Researcher: The target is a response regulator receiver protein from Runella: MTALQLQRTPNGLEGIRLPLNSYKTFVPLRDIIRLEGQRNYTLFVLKSGHRILVSKTIKVYELLLPANFIRVNRGCIINITYVDFSFNGNFRLKDGYKIPVSRRNVKRLEALRPAA

The starting minibinder is: MTLSELKIVRILKMAVLKRLYRKYNKALDDGDNKKAFRVLKKYGKAFKKYDKVDNEIFRREAAQ

Folding the sequences together gives this model.
Amino acid sequence: MTALQLQRTPNGLEGIRLPLNSYKTFVPLRDIIRLEGQRNYTLFVLKSGHRILVSKTIKVYELLLPANFIRVNRGCIINITYVDFSFNGNFRLKDGYKIPVSRRNVKRLEALRPAA
Amino acid sequence: MTLSELKIVRILKMAVLKRLYRKYNKALDDGDNKKAFRVLKKYGKAFKKYDKVDNEIFRREAAQ
């Protein structure tokens, strides 16, 4: 069931189908900067500035997304490819978002895996 | 390098990512945010290496 949401096109573009428009909404993973979770929904923040709200918890996507997506606190998953490591002492994304790294409230540490 | 050898390299690079991920989570559990940041930087570098290998494997399989 969850494996059907992640797809890799014939030309190698890895993406996720979101539960919008009967799963017709396909978002390339490389376009996702971070995910923001609140209660029962997850906000996908794209590099374009576009934001996509889905009615699934952030934990669903923590379990689904591949190894470049890292949970950094209770409400945030980042795409490691957008982290700007040139800032000394700071975790920042290339869009200027300050990463609030803190202890997780959930102890389940899932094994890393690429999407199928 | 053969496709089979690339697949072995991909496994080895994923093992590095898993090790770094465990260190990252351990640092967070300890409240050591400075160490967590250092490990995450290493993780980002390791992911770039993994990603190159994974993309090459996909490219070769798509050409078959």

Modeller: All structures and changes in binding discussed here are computed predictions, not measurements.

Researcher: The first step is Y43R/F58R, in the binder's second helix. Y43 lies against target A67 and I70 and hydrogen-bonds to the A67 backbone, while F58 rests on target R8, P10 and G12. What happens?

Modeller: Predicted affinity decreases sharply, and no reliable bound arrangement emerges. Arginine probably substitutes poorly for these rings and may repel target R8, but the two effects can't be separated.

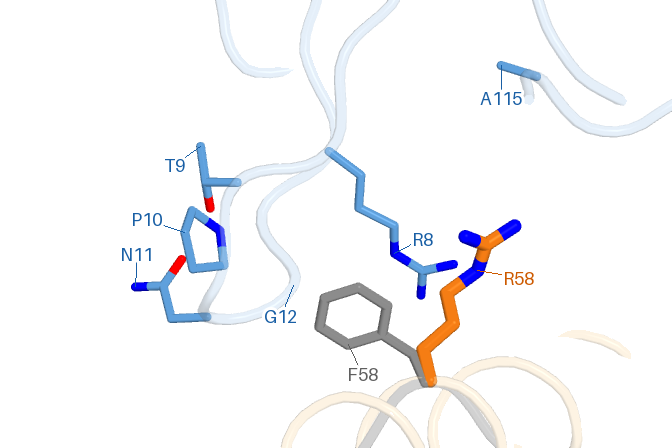
F58R overlaid on the earlier pose near target R8, P10 and G12, with the old side chain gray, the new one orange and target residues blue. These views use one predicted model apiece and draw its polar contacts as dashes; the description keeps to bonds found in a majority of the models.

Researcher: Back on the starting design, what about F37I/N55W? F37 touches target F85, N90 and F91, and N55 hydrogen-bonds to target R8.

Modeller: There is a large decrease in predicted affinity, and the binder can't be placed with confidence. Losing a ring among the target's phenylalanines could be responsible, as could adding bulk beside its R8.

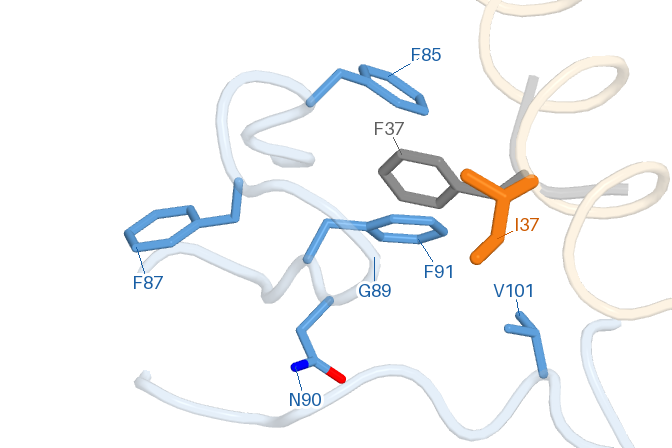
F37I beside target F85, N90 and F91.

Researcher: Next is Y24V, in the first helix. The tyrosine contacts target I70 and hydrogen-bonds to the backbone of target R71.

Modeller: Predicted affinity increases greatly, making this the working design. V24 has no lasting target contact, but binder A36 now meets target F91 and binder F37 reaches target F87, while binder L40 leaves target I70. The smaller side chain may let the helices settle more favorably.

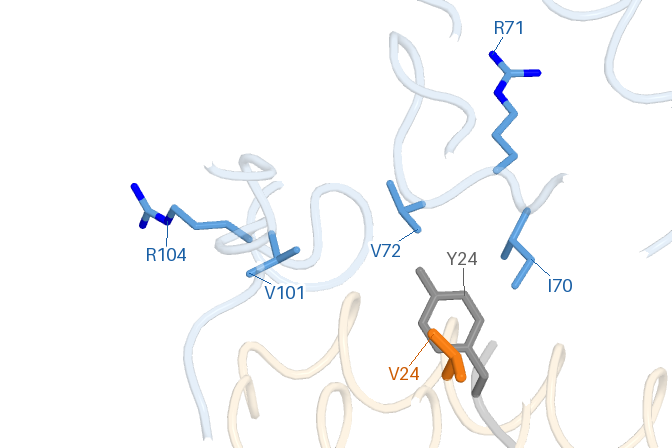
Y24V near target I70, R71 and V72.

Researcher: With V24 in place, how does D29R/N33Q fare? D29, in the first helix, grazes target R104 and N105. N33, in the second, sits against target V101.

Modeller: It decreases predicted affinity and is dropped. Q33 still meets target V101, R29 finds no stable partner, and binder F37 loses target F87 and N88. A positive charge near target R104 may be unfavorable, though either replacement could be the cause.

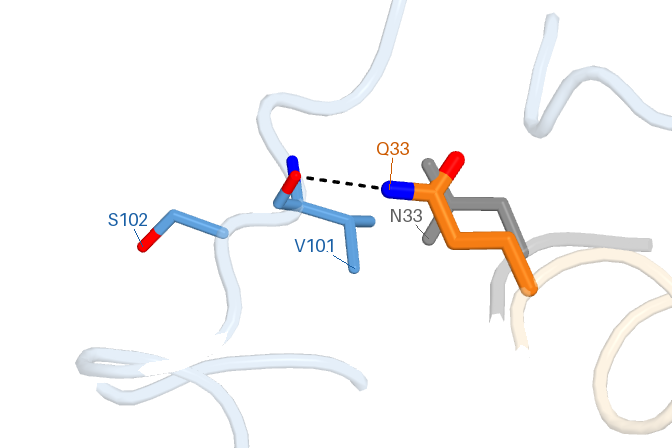
N33Q beside target V101 and S102.

Researcher: What about F37W/G44A, both in the second helix? F37 now lies along target F85 and the loop from F87 to F91, and G44 only brushes target I80.

Modeller: Predicted affinity increases, and both replacements join the working design. W37 contacts target V83, F85, N88, G89 and F91, and A44 meets target I80 and F85, although binder A36 and L40 lose target F91. The larger ring plausibly suits this hydrophobic patch, while alanine may fill a gap and steady the helix.

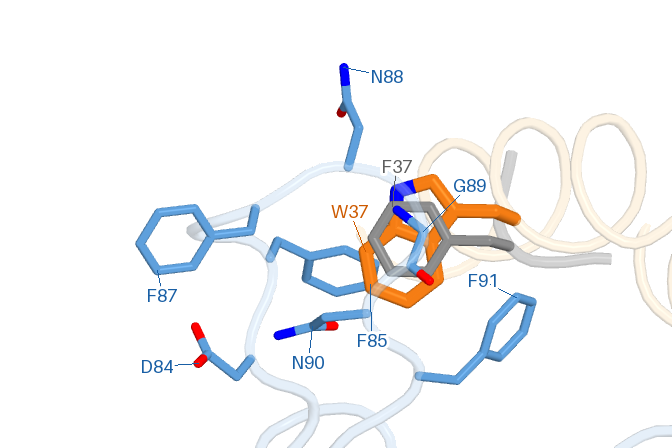
F37W among target F85, N88, G89 and F91.

Researcher: Then comes W37F/Y43V. W37 has those loop contacts, and Y43 still touches target A67 and I70, with its hydrogen bond to the A67 backbone.

Modeller: The pair decreases predicted affinity steeply. F37 no longer reaches target V83, and V43 keeps only target I70. Both side chains shrink, so reduced hydrophobic coverage is a likely cause.

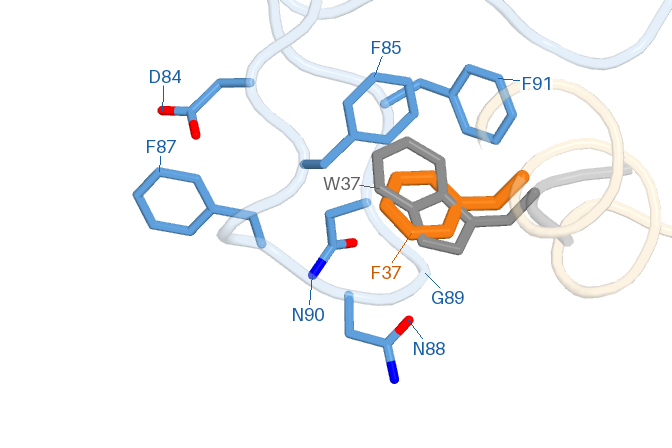
W37F near target F85, N88 and F91.

Researcher: And W37F/N55Q? That changes the same loop-facing tryptophan, along with the asparagine that hydrogen-bonds to target R8.

Modeller: Here predicted affinity decreases. F37 touches much of the target loop but misses V83, and Q55 only skims target R8, while binder N33 gains target V101. The loss is milder than with W37F/Y43V, suggesting that Y43V does harm of its own.

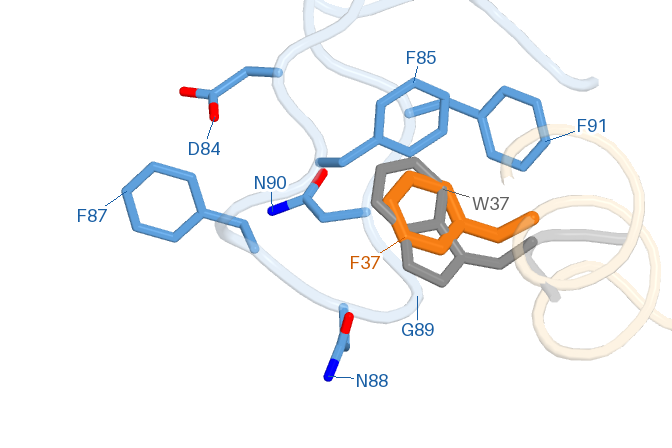
W37F with target F85, F87, N90 and F91.

Researcher: The next step is A44Q alone. The alanine nestles against target I80 and F85.

Modeller: A decrease in predicted affinity follows, so alanine stays. Q44 keeps both contacts and adds a hydrogen bond to the target I80 backbone. Binder W37 trades target N88 for N90, and binder L40 regains target F91. The new bond may not repay the cost of putting a polar amide in hydrophobic surroundings.

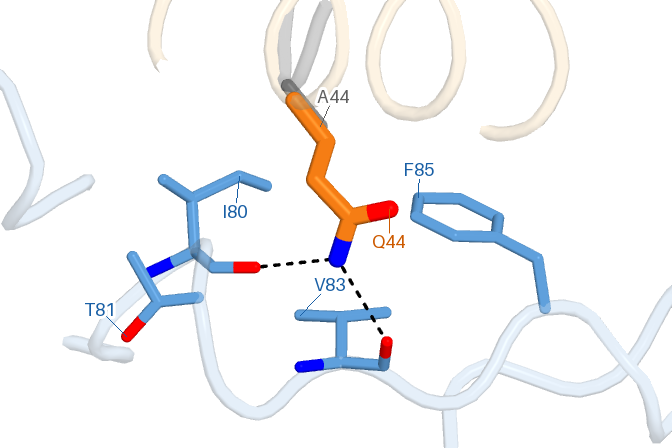
A44Q beside target I80, T81, V83 and F85.

Researcher: What does N55Q do by itself, given the asparagine's hydrogen bond to target R8?

Modeller: Predicted affinity is essentially unchanged, and the working design keeps N55. Q55 has no persistent contact, and binder F58 loses target P10. The hydrogen bond therefore looks dispensable, which points to W37F as the likely cost in W37F/N55Q.

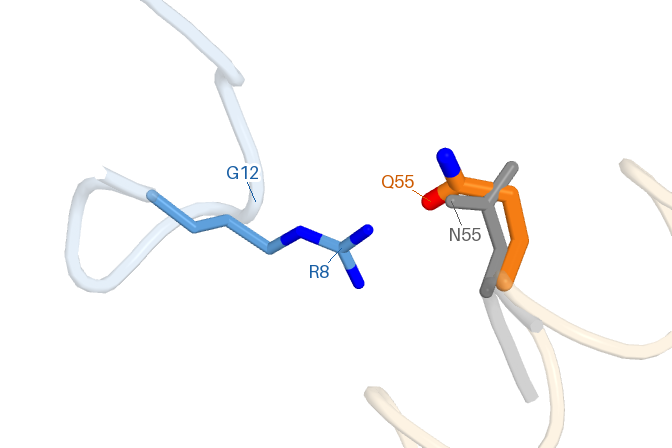
N55Q near target R8 and G12.

Researcher: How about W37M? The tryptophan spans target V83, F85, N88, G89 and F91.

Modeller: That replacement decreases predicted affinity. Methionine retains target V83, F85 and F91 but not N88 or G89. Binder A44 also loses target I80, and binder Y21 loses a hydrogen bond to target E62. A slim, flexible chain probably supports this loop less well than a broad, rigid ring.

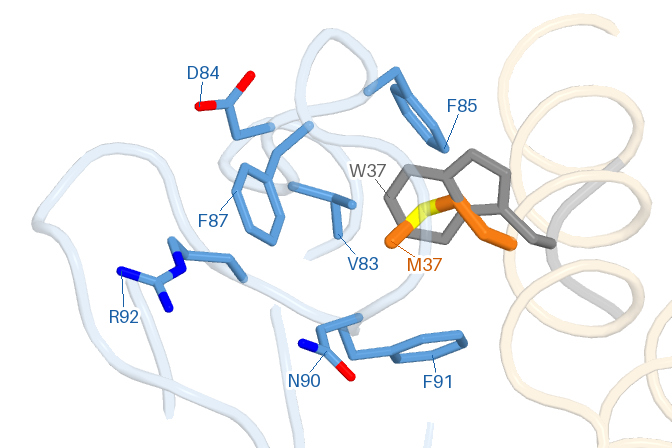
W37M among target V83, F85 and F91.

Researcher: Y43F removes the hydroxyl from the tyrosine that contacts target A67 and I70 and bonds to the A67 backbone. What is the result?

Modeller: Predicted affinity holds about level, and Y43 is retained. F43 lacks the hydrogen bond but touches target A67, I70 and I80, while binder F47 loses target A67. The ring seems to matter more than its hydroxyl.

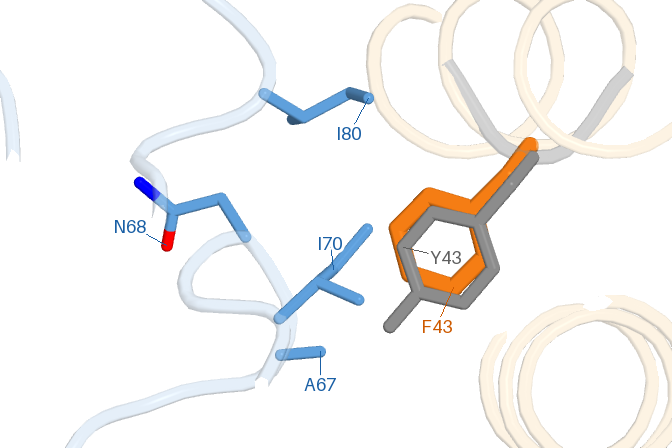
Y43F beside target A67, I70 and I80.

Researcher: Now Y21E, in the first helix. In the working design, Y21 leans on target I70 and hydrogen-bonds to target E62 and the R71 backbone.

Modeller: Predicted affinity decreases. E21 still touches target I70 but loses the hydrogen bonds and brings a negative charge close to target E62. Those changes apparently outweigh gains elsewhere, including a bond from binder N25 to the target R71 backbone.

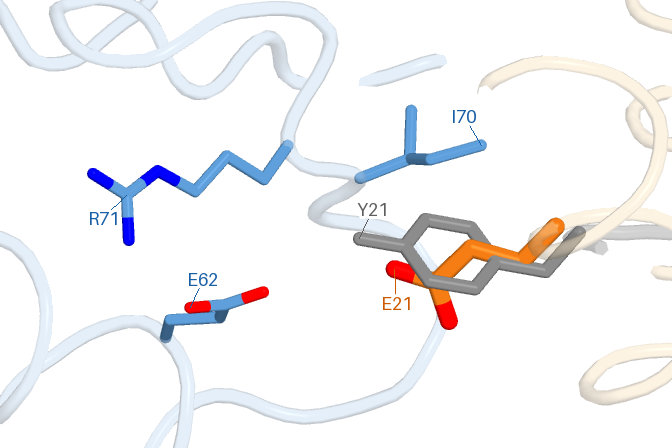
Y21E near target E62, I70 and R71.

Researcher: What about Y43W, at the tyrosine lying over target A67 and I70?

Modeller: The decrease in predicted affinity is large. W43 touches target A67, I70 and I80 without the backbone hydrogen bond, and the binder's first helix gains contacts with target I70 and R104. The tolerated F43 has the same partners, so contacts don't explain this. Tryptophan may be too bulky to fit without shifting the binder.

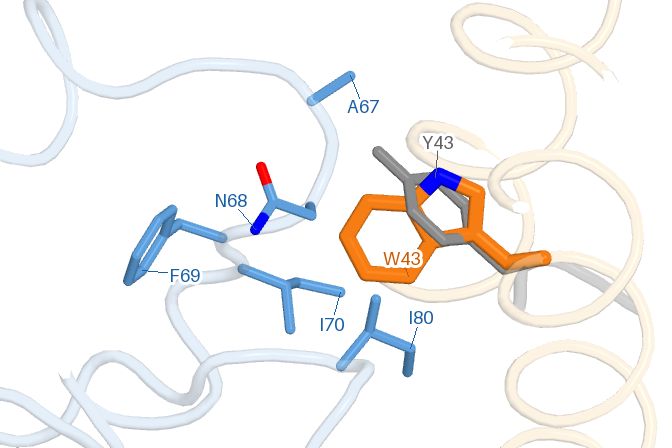
Y43W with target A67, N68, I70 and I80.

Researcher: The next step is A44Y/F58Y. A44 meets target I80 and F85, and F58 covers target R8, P10 and G12.

Modeller: There is little change in predicted affinity, and neither is kept. Y44 retains alanine's partners, and Y58 loses target P10. Binder F47 gains target T81, while binder N55 loses its bond to target R8. The effects might offset each other, but position 44 seems able to hold a ring, so size alone is unlikely to explain A44Q.

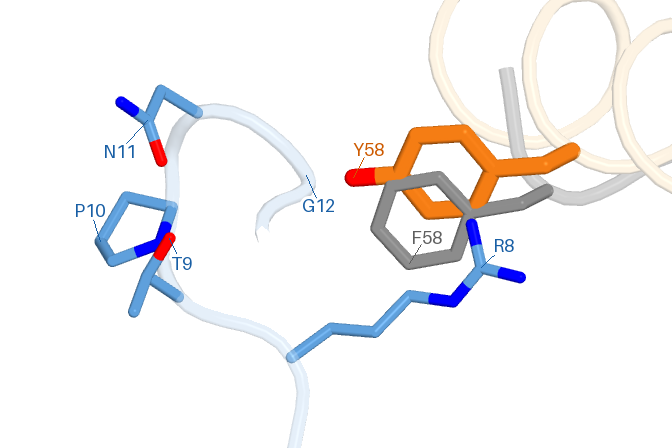
F58Y beside target R8, P10 and G12.

Researcher: And Y21Q? It puts a neutral amide in place of the tyrosine that touches target I70 and bonds to target E62 and the R71 backbone.

Modeller: Predicted affinity decreases greatly. Q21 keeps only target I70, while binder W37 loses target N88 and binder L40 gains target F91. Since both replacements at 21 suffer, losing tyrosine's ring and hydrogen bonds probably matters more than charge. Why glutamine fares worse than glutamate is unclear.

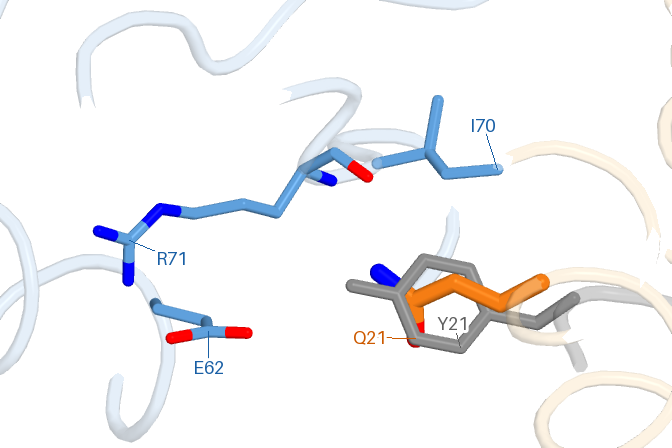
Y21Q near target E62, I70 and R71.

Researcher: What happens with L40N? This second-helix leucine rests against target I80.

Modeller: It brings a steep decrease in predicted affinity, with no dependable bound structure from which to read contacts. Asparagine is similar in size but polar and less suited to helices, so it may disrupt the hydrophobic face, the helix or both.

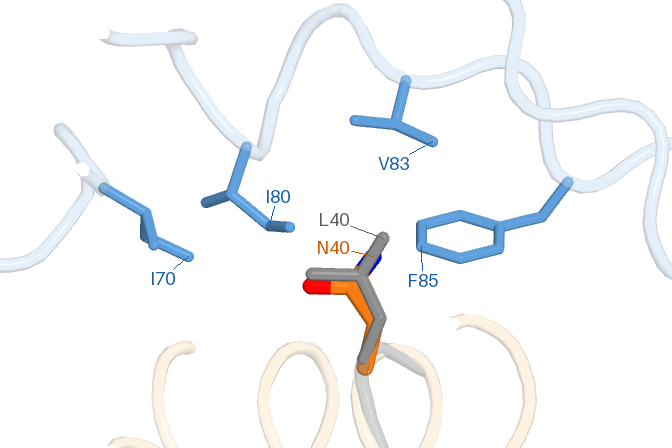
L40N overlaid on the earlier pose near target I70, I80, V83 and F85.

Researcher: Which design is best overall?

Modeller: The one carrying Y24V/F37W/G44A, with a confidently modelled interface and much higher predicted affinity than the start: MTLSELKIVRILKMAVLKRLYRKVNKALDDGDNKKAWRVLKKYAKAFKKYDKVDNEIFRREAAQ

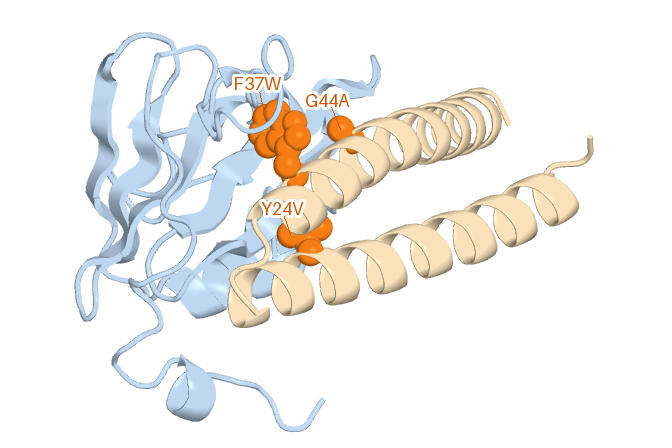
The whole final complex, with the target pale blue, the binder pale orange and the side chains changed by Y24V/F37W/G44A as orange spheres.

Researcher: So what does this target want from a binder?

Modeller: The predictions favor a hydrophobic face on the second helix, with rings matched to their sites. Tryptophan does best at binder position 37, against target V83, F85 and the loop through F91. Position 43 suits tyrosine or phenylalanine over target A67 and I70. Leucine at 40 and alanine at 44 cover target I80, though alanine's own benefit over glycine is not isolated. On the first helix, they favor tyrosine at 21, reaching target E62, I70 and R71, and the smaller valine over tyrosine at 24.

At the edge, binder D54 forms a salt bridge with target R8 and binder F58 lies against that arginine, but neither is changed alone, and the hydrogen bond from binder N55 appears optional. The predictions argue against glutamate or glutamine at 21, amides at 40 or 44, smaller side chains at 37, and tryptophan or probably valine at 43.